How can a small protein hold on to a surface that mixes oily side chains with polar ones? It has to shield the first kind from water without leaving the second short of hydrogen bonds. That was the problem posed to an 80-residue minibinder by the FZ domain of mouse secreted frizzled-related protein 5. All structures and binding effects here were computed, not measured.

The target sequence was: SKPPQCLDIPADLPLCHTVGYKRMRLPNLLEHESLAEVKQQASSWLPLLAKRCHSDTQVFLCSLFAPVCLDRPIYPCRSLCEAARAGCAPLMEAYGFPWPEMLHCHKFPLDNDLCIAV

The binder began as: MEARLREIYEEFRRRRREGGGEDVAIEIMRLFKEVLEENGFDPEKRFKVMMAFLLLVDAEDDEEAERDFERILEIVRRFR

Structure prediction before any mutation:
Amino acid sequence: SKPPQCLDIPADLPLCHTVGYKRMRLPNLLEHESLAEVKQQASSWLPLLAKRCHSDTQVFLCSLFAPVCLDRPIYPCRSLCEAARAGCAPLMEAYGFPWPEMLHCHKFPLDNDLCIAV
Amino acid sequence: MEARLREIYEEFRRRRREGGGEDVAIEIMRLFKEVLEENGFDPEKRFKVMMAFLLLVDAEDDEEAERDFERILEIVRRFR
């Protein structure tokens, strides 16, 4: 079996290398079990950060792809998801992207002391 | 499929050089999406290809744009 592990966020994971914390937990909140899988799946999102549609989008995405390294994963709060969606979903829709199901904000807890809020 | 994607890419670059703005980028991405759909790409695969196209939209010169487009083709080939 694969134990949980904590590792440095590498420079070749540019989506999250600059997020503000330095260590990430695997498996992540999207059930990726290896850094290679995280890199492959996360690379698609870097262009969205480049558009700068919301200041908290990096934190939101990185809470899923490269969660801060704690004993248990810490989810983004629904308010963080809603903020990122409100800023970025209109842009994504204009270019023909639906807001994907994995980012539907109903999946995330209402704000509390145990999730990441804006 | 690749030949059609290149035709669309070249038309995008032509329109941008002629002064086209974001409306041109949106139209070209719509055409890209249609080609991917016609070739059986599911929504997940289309998402990855189309996100790579967003970088191409902001390319500053023809060399950068060609590198961005070649990366898009690499992704497309991986999914065939």
């Amino acid at each position: 079996s694969k134990p949980p592990q904590c590792l440095d966020i590498p420079a070749d994971l540019p989506l999250c290398h600059t997020v503000g914390y330095k260590r990430m937990r695997l498996p992540n909140l999207l059930e990726h079990e290896s850094l290679a899988e995280v890199k492959q799946q996360a690379s698609s999102w870097l262009p969205l950060l480049a558009k700068r549609c919301h200041s908290d989008t990096q934190v939101f995405l990185c809470s899923l792809f490269a969660p801060v390294c704690l004993d248990r994963p810490i989810y983004p709060c629904r308010s963080l998801c809603e903020a990122a969606r409100a800023g970025c979903a209109p842009l994504m829709e204009a270019y023909g992207f639906p807001w994907p199901e994995m980012l539907h904000c109903h999946k995330f807890p209402l704000d509390n002391d145990l999730c990441i809020a804006v | 499929m690749e030949a059609r994607l290149r035709e669309i890419y070249e038309e995008f670059r032509r329109r941008r050089r002629e002064g086209g703005g974001e409306d041109v980028a949106i139209e070209i991405m719509r055409l890209f999406k249609e080609v991917l759909e016609e070739n059986g790409f599911d929504p997940e695969k289309r998402f990855k290809v189309m996100m790579a196209f967003l970088l191409l939209v902001d390319a500053e010169d023809d060399e950068e744009a060609e590198r961005d487009f070649e990366r898009i083709l690499e992704i497309v080939r991986r999914f065939r």

This starting design, our current lead at the outset, had no reliably predicted position on the target.

The F47->V/M51->L/L54->Y variant was predicted to bind less strongly than the start. On binder helix 3, it exchanged a ring and a flexible chain for branched side chains, and a leucine for a phenol. Neither design docked convincingly, so contacts could not explain the decline.

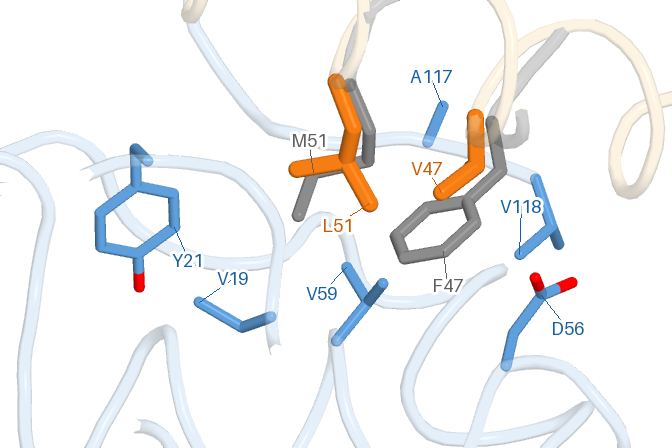
F47->V/M51->L near target V19, Y21 and V59, with the old binder laid onto the new pose, old side chains gray, new ones orange and target residues blue. Each close-up shows one of several predicted models, with close polar atoms joined by dashes; the text follows the consensus of the predictions, so the two can differ.

With R13->I/F47->L, predicted binding was about the same. Binder helix 1 lost a charge and helix 3 an aromatic ring, but the placement remained uncertain.

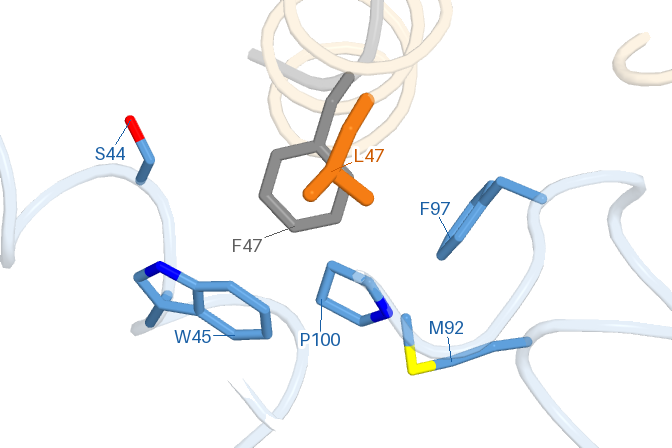
F47->L beside target W45, F97 and P100.

Against the target, Y9->V/F47->L/K48->R was predicted to perform on par with the current lead. Shrinking two aromatic residues and swapping one positive side chain for another still gave no dependable complex.

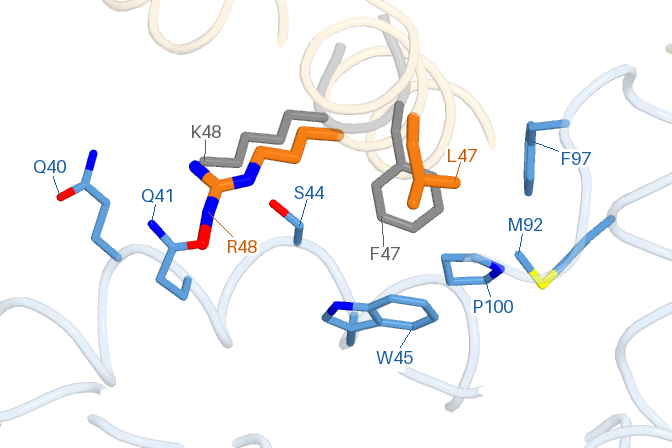
F47->L/K48->R near target Q41, S44, W45 and F97.

The computed verdict on E44->Y was little change in binding. An acid on binder helix 3 became a neutral aromatic residue, and no clear interface emerged.

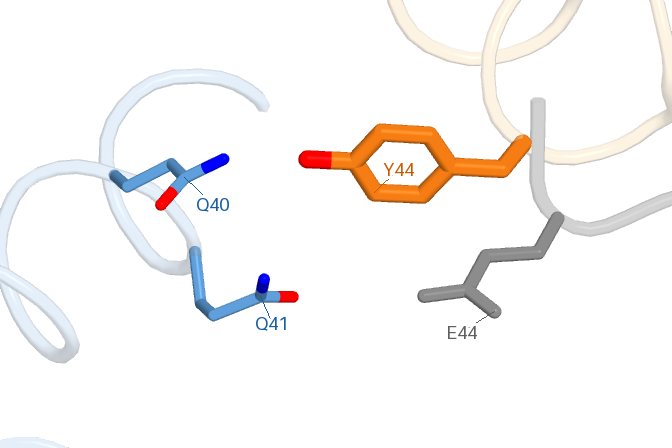
E44->Y with target Q40 and Q41.

The I26->F/M29->L variant was expected to bind more weakly. Both replacements kept binder helix 2 hydrophobic while reshaping it, but there were no trustworthy contacts to interpret.

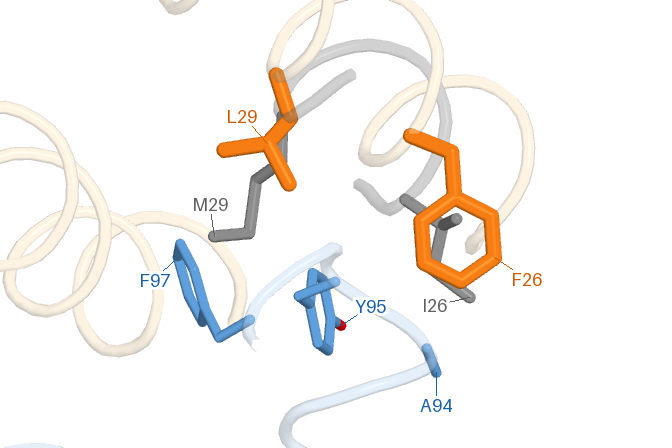
I26->F/M29->L beside target A94, Y95 and F97.

As for M29->K/K48->Q, modelled binding suffered. A positive charge appeared on binder helix 2 and another left helix 3. Docking stayed unresolved, and the starting design remained the current lead.

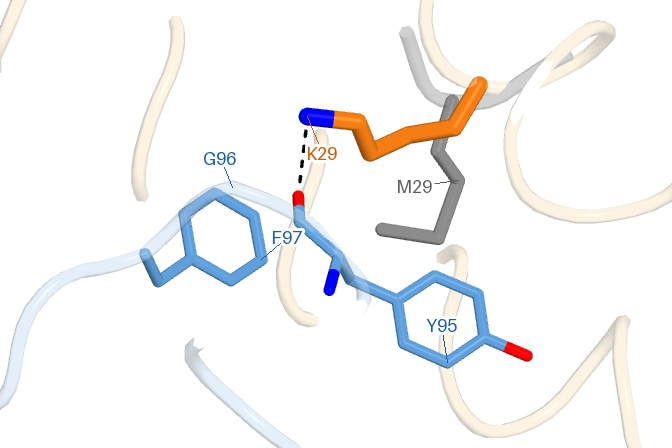
M29->K near target Y95, G96 and F97.

F47->L alone was predicted to outperform the current lead, and it was carried forward. The binder now had a defined position, with its L47, on helix 3, against target W45, F97 and P100. A branched aliphatic chain may have fitted among those rings better than another rigid ring. The same replacement had brought no gain twice before, suggesting that its companions had cancelled the benefit.

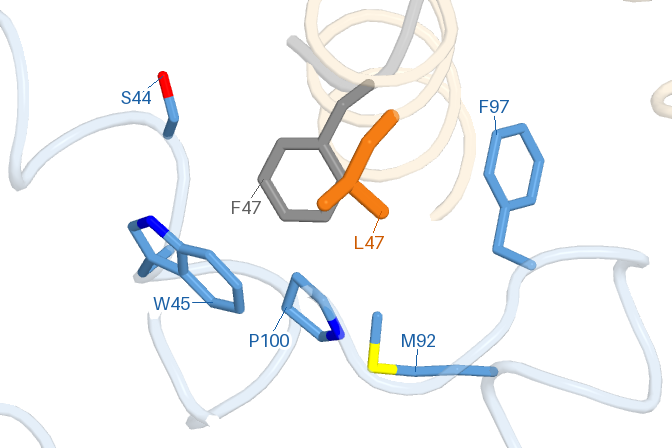
F47->L among target W45, M92, F97 and P100.

The prediction for F53->S/R78->H came down to roughly unchanged binding. Serine gave up binder F53's packing against target Y95, while position 78, on helix 4, still only grazed target Q40. Binder helix 2 lost packing on target Y95 and A94, but new contacts with target G96, F97 and L48 may have compensated. The variant was not kept.

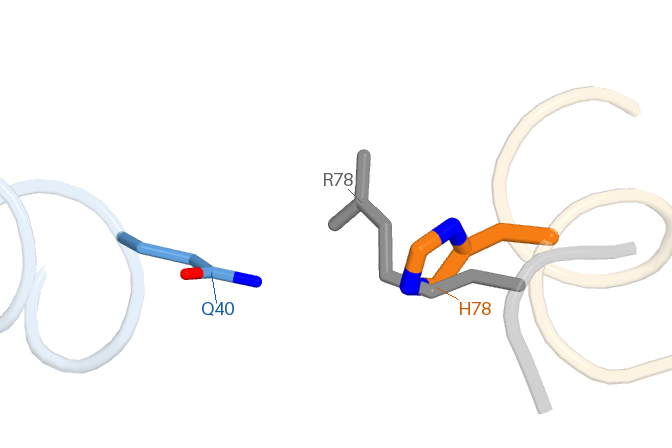
R78->H beside target Q40.

The P43->I/R46->P/L47->I variant was predicted to bind far less strongly. Binder R46 and L47 had both rested on target F97, with P43 just brushing it, and now no reliable placement remained. Proline within a helix removes a backbone hydrogen bond, making R46->P a plausible culprit, though it was never tested alone.

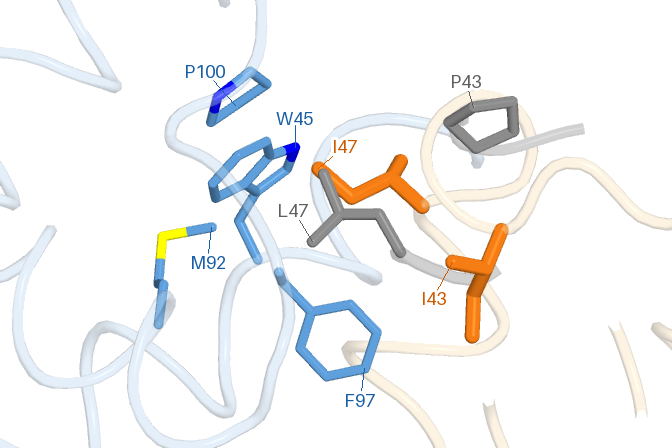
L47->I and P43->I near target W45, F97 and P100.

With R46->Y/K48->Y/R78->V, expected binding declined. Binder R46 had leaned on target F97, while K48 and R78 had skimmed the target's polar Q41, S44 and Q40. The complex became uncertain again. Rigid side chains may have fitted poorly where flexible, charged ones had been, but their effects could not be separated.

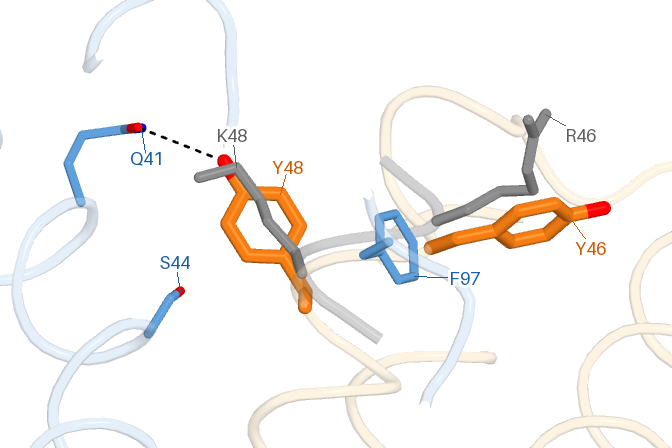
K48->Y and R46->Y with target Q41, S44 and F97.

In the predictions, P43->E/M50->F performed far better than the current lead and took its place. Binder F50, on helix 3, met the same target residues as the methionine had: M92, Y95 and F97. A broad, rigid ring plausibly filled that hydrophobic patch more snugly. Binder position 43 merely shifted its glancing contact from target F97 to P98, and binder L54 left target Y95. The ring was the tempting explanation, but glutamate near a helix's start can stabilize it, so the credit belonged to the pair.

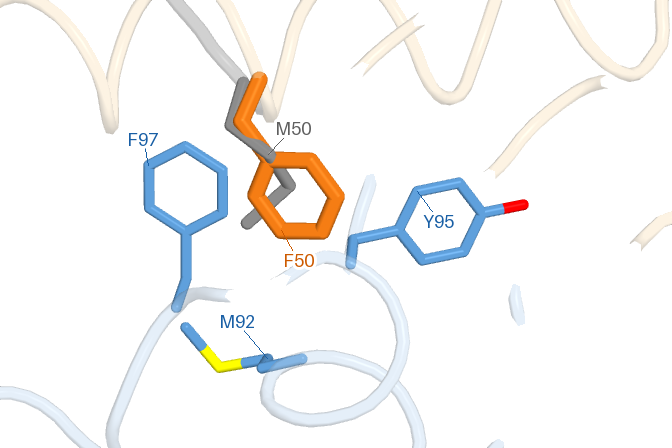
M50->F against target M92, Y95 and F97.

The bottom line on L54->S was much poorer predicted binding. Binder L54, on helix 3, had lain against target P47 and K51, and with serine the binder had no dependable position. Leucine can cover a proline ring and the hydrocarbon stem of a lysine. Serine was probably too short and polar for that, and it also favors helices less.

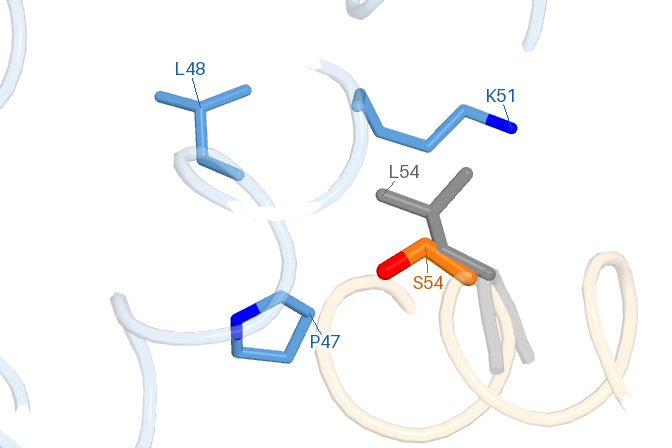
L54->S beside target P47, L48 and K51.

The A3->G/R46->A/M51->L variant was predicted to bind more strongly, and it became the current lead. Binder A46 kept the contact with target F97, suggesting that arginine's length and charge were dispensable. Binder position 51 moved from target W45 and L48 to S44 and W45, while position 3 had no lasting contact either way. Binder K33 also gained packing on target F97. No single replacement could claim the gain.

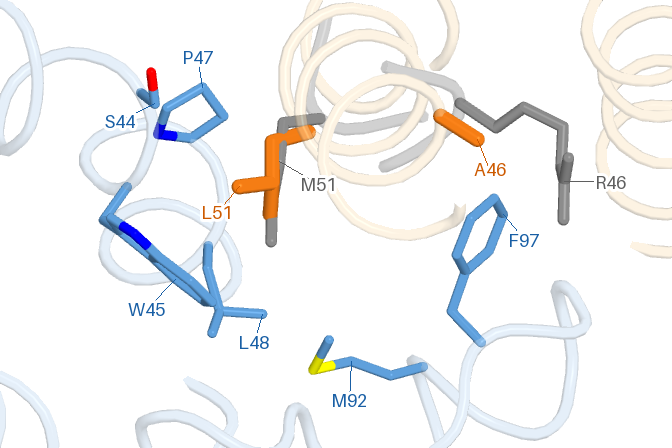
M51->L and R46->A near target S44, W45, L48 and F97.

On L47->F/F50->W/L51->K, computed binding suffered badly, even though contacts were added. Binder F47 additionally reached target M92, W50 reached target L48, and the new lysine hydrogen-bonded to target S44. Binder E22 even formed a salt bridge with the target's K51. Contacts alone therefore did not explain the loss. The larger rings may have crowded the interface, or burying a charge beside target W45 may have cost too much.

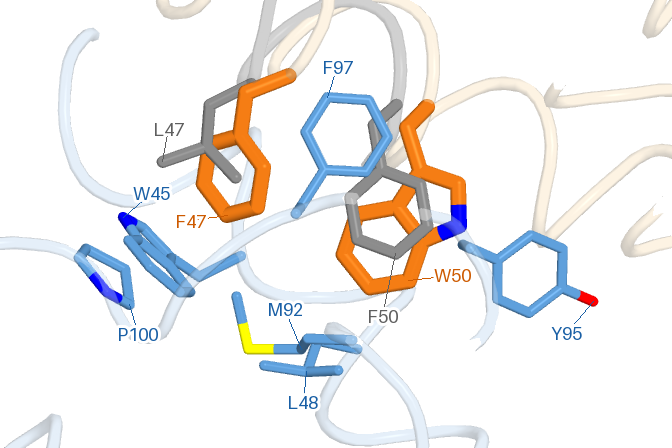
L47->F/F50->W among target W45, L48, M92, Y95 and F97.

A25->Y/L47->I/L55->Y was modelled as a weaker binder than the current lead. Binder Y25, on helix 2, still met target Y95, and Y55 touched target L46 as well as P47. However, binder I47 lost target W45, and binder E22 lost its hydrogen bond and packing with target Y95. Isoleucine branches closer to the backbone than leucine and may have fitted less well, although either tyrosine could have contributed.

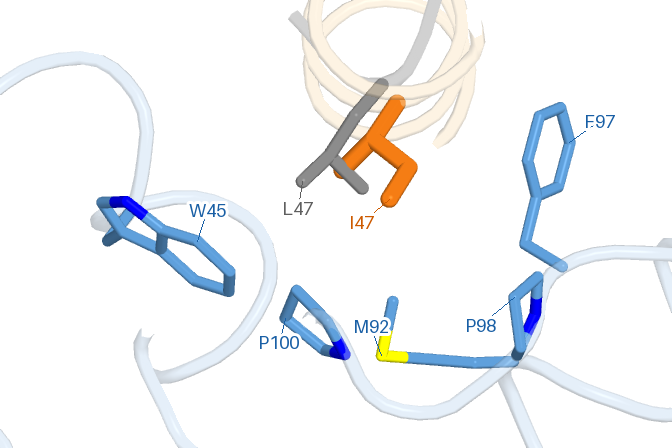
L47->I with target W45, F97 and P100.

The verdict on E43->Q/A46->S/I75->V was essentially unchanged predicted binding, and it was set aside. Binder position 43 went from grazing target P98 to resting on F97, which binder S46 also touched. Position 75 made no consistent contact. This edge of the interface seemed tolerant of neutral polar side chains.

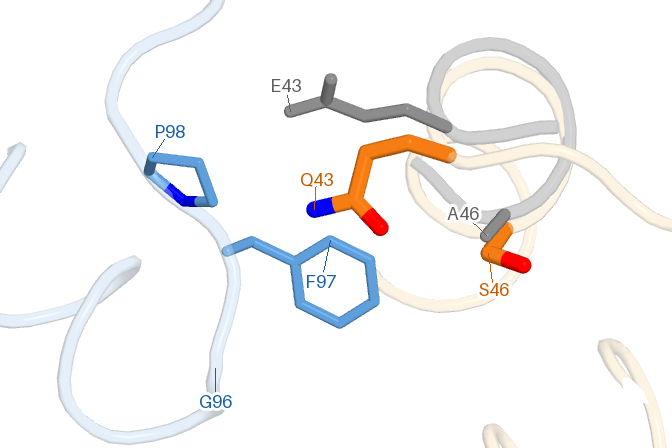
E43->Q/A46->S near target G96, F97 and P98.

The K45->Q/K48->P/L55->A variant was expected to bind about as strongly as the current lead, which stayed. Proline removed binder K48's hydrogen bond to target Q41, A55 still touched target P47, and position 45 remained out of steady contact. New contacts from binder R71 and R78 to target S43 and Q40 may have offset the losses.

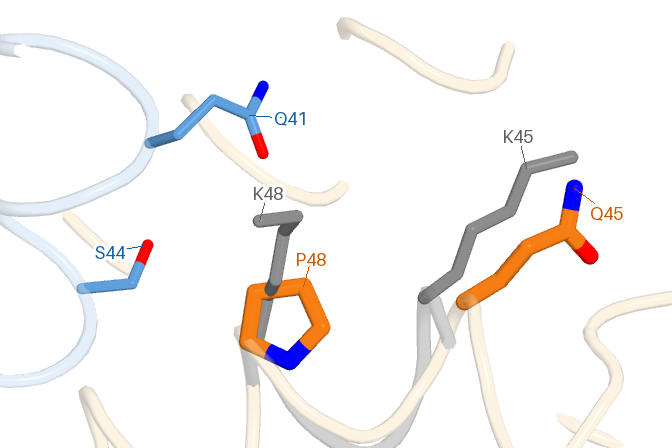
K48->P and K45->Q with target Q41 and S44.

For M29->F/L55->A, predicted binding weakened. Binder F29 kept methionine's partners, target Y95 and F97, and A55 kept target P47, so the contacts offered no clear cause. Since the preceding variant had tolerated A55, suspicion fell on position 29, where a flexible methionine might have settled against the two rings more easily.

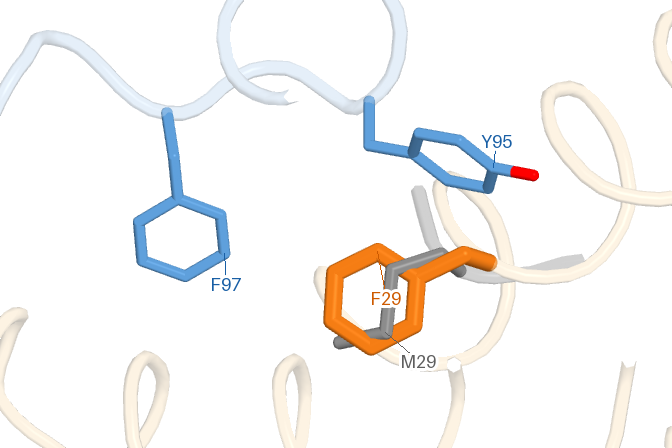
M29->F beside target Y95 and F97.

Against the target, E37->M/L55->A/A65->M was predicted to do slightly better than the current lead, and it was kept. Neither position 37, on helix 2, nor 65, on helix 4, steadily touched the target before or after. Binder A55 retained target P47, R30 gained a hydrogen bond to the backbone of target A94, and L54 regained target Y95. Both additions had also appeared in losing variants, so the source of this small gain remained unclear.

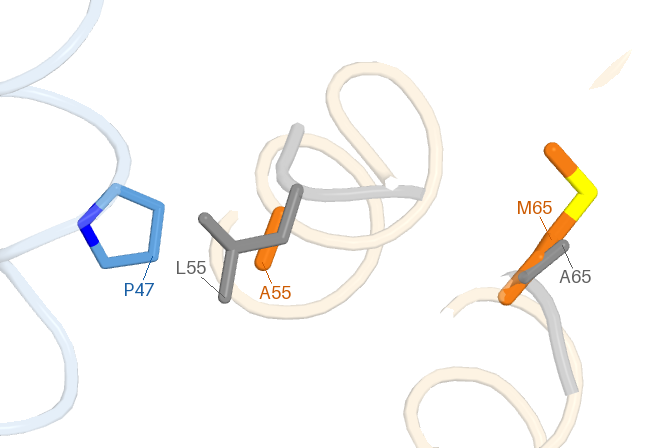
L55->A/A65->M with target P47.

That variant was the best overall, with a confidently modelled interface and far better predicted binding than the start. It carried A3->G/E37->M/P43->E/R46->A/F47->L/M50->F/M51->L/L55->A/A65->M.

Its sequence was: MEGRLREIYEEFRRRRREGGGEDVAIEIMRLFKEVLMENGFDEEKALKVFLAFLALVDAEDDEEMERDFERILEIVRRFR

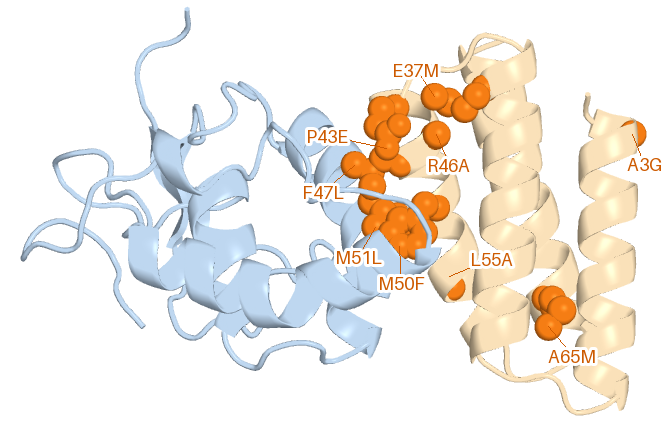
The whole final complex, with the target pale blue, the binder pale orange and side chains that differ from the start as orange spheres.

So what did this target want from a binder? The predictions favored a well-fitted hydrophobic face on binder helix 3: leucine at 47 against target W45, F97 and P100, phenylalanine at 50 against target M92, Y95 and F97, and leucine at 54 against target P47, L48, K51 and Y95. Leucine suited binder position 51, and alanine sufficed at 46 and 55. From helix 2, binder A25, I26 and M29 helped enclose target Y95.

Around that core, the favored design placed polar side chains. Binder E22 and K48 hydrogen-bonded to target Y95 and Q41, binder R30 and K33 reached the backbone of target A94 and G96, and binder D58 formed a salt bridge with target K51.

The predictions argued most directly against serine at binder position 54 and phenylalanine at 47. From combined replacements, they also cautioned against isoleucine at 47, proline at 46, tryptophan at 50, lysine at 51 and replacing M29. Side chains of the appropriate shape appeared to matter more than extra bulk or extra contacts.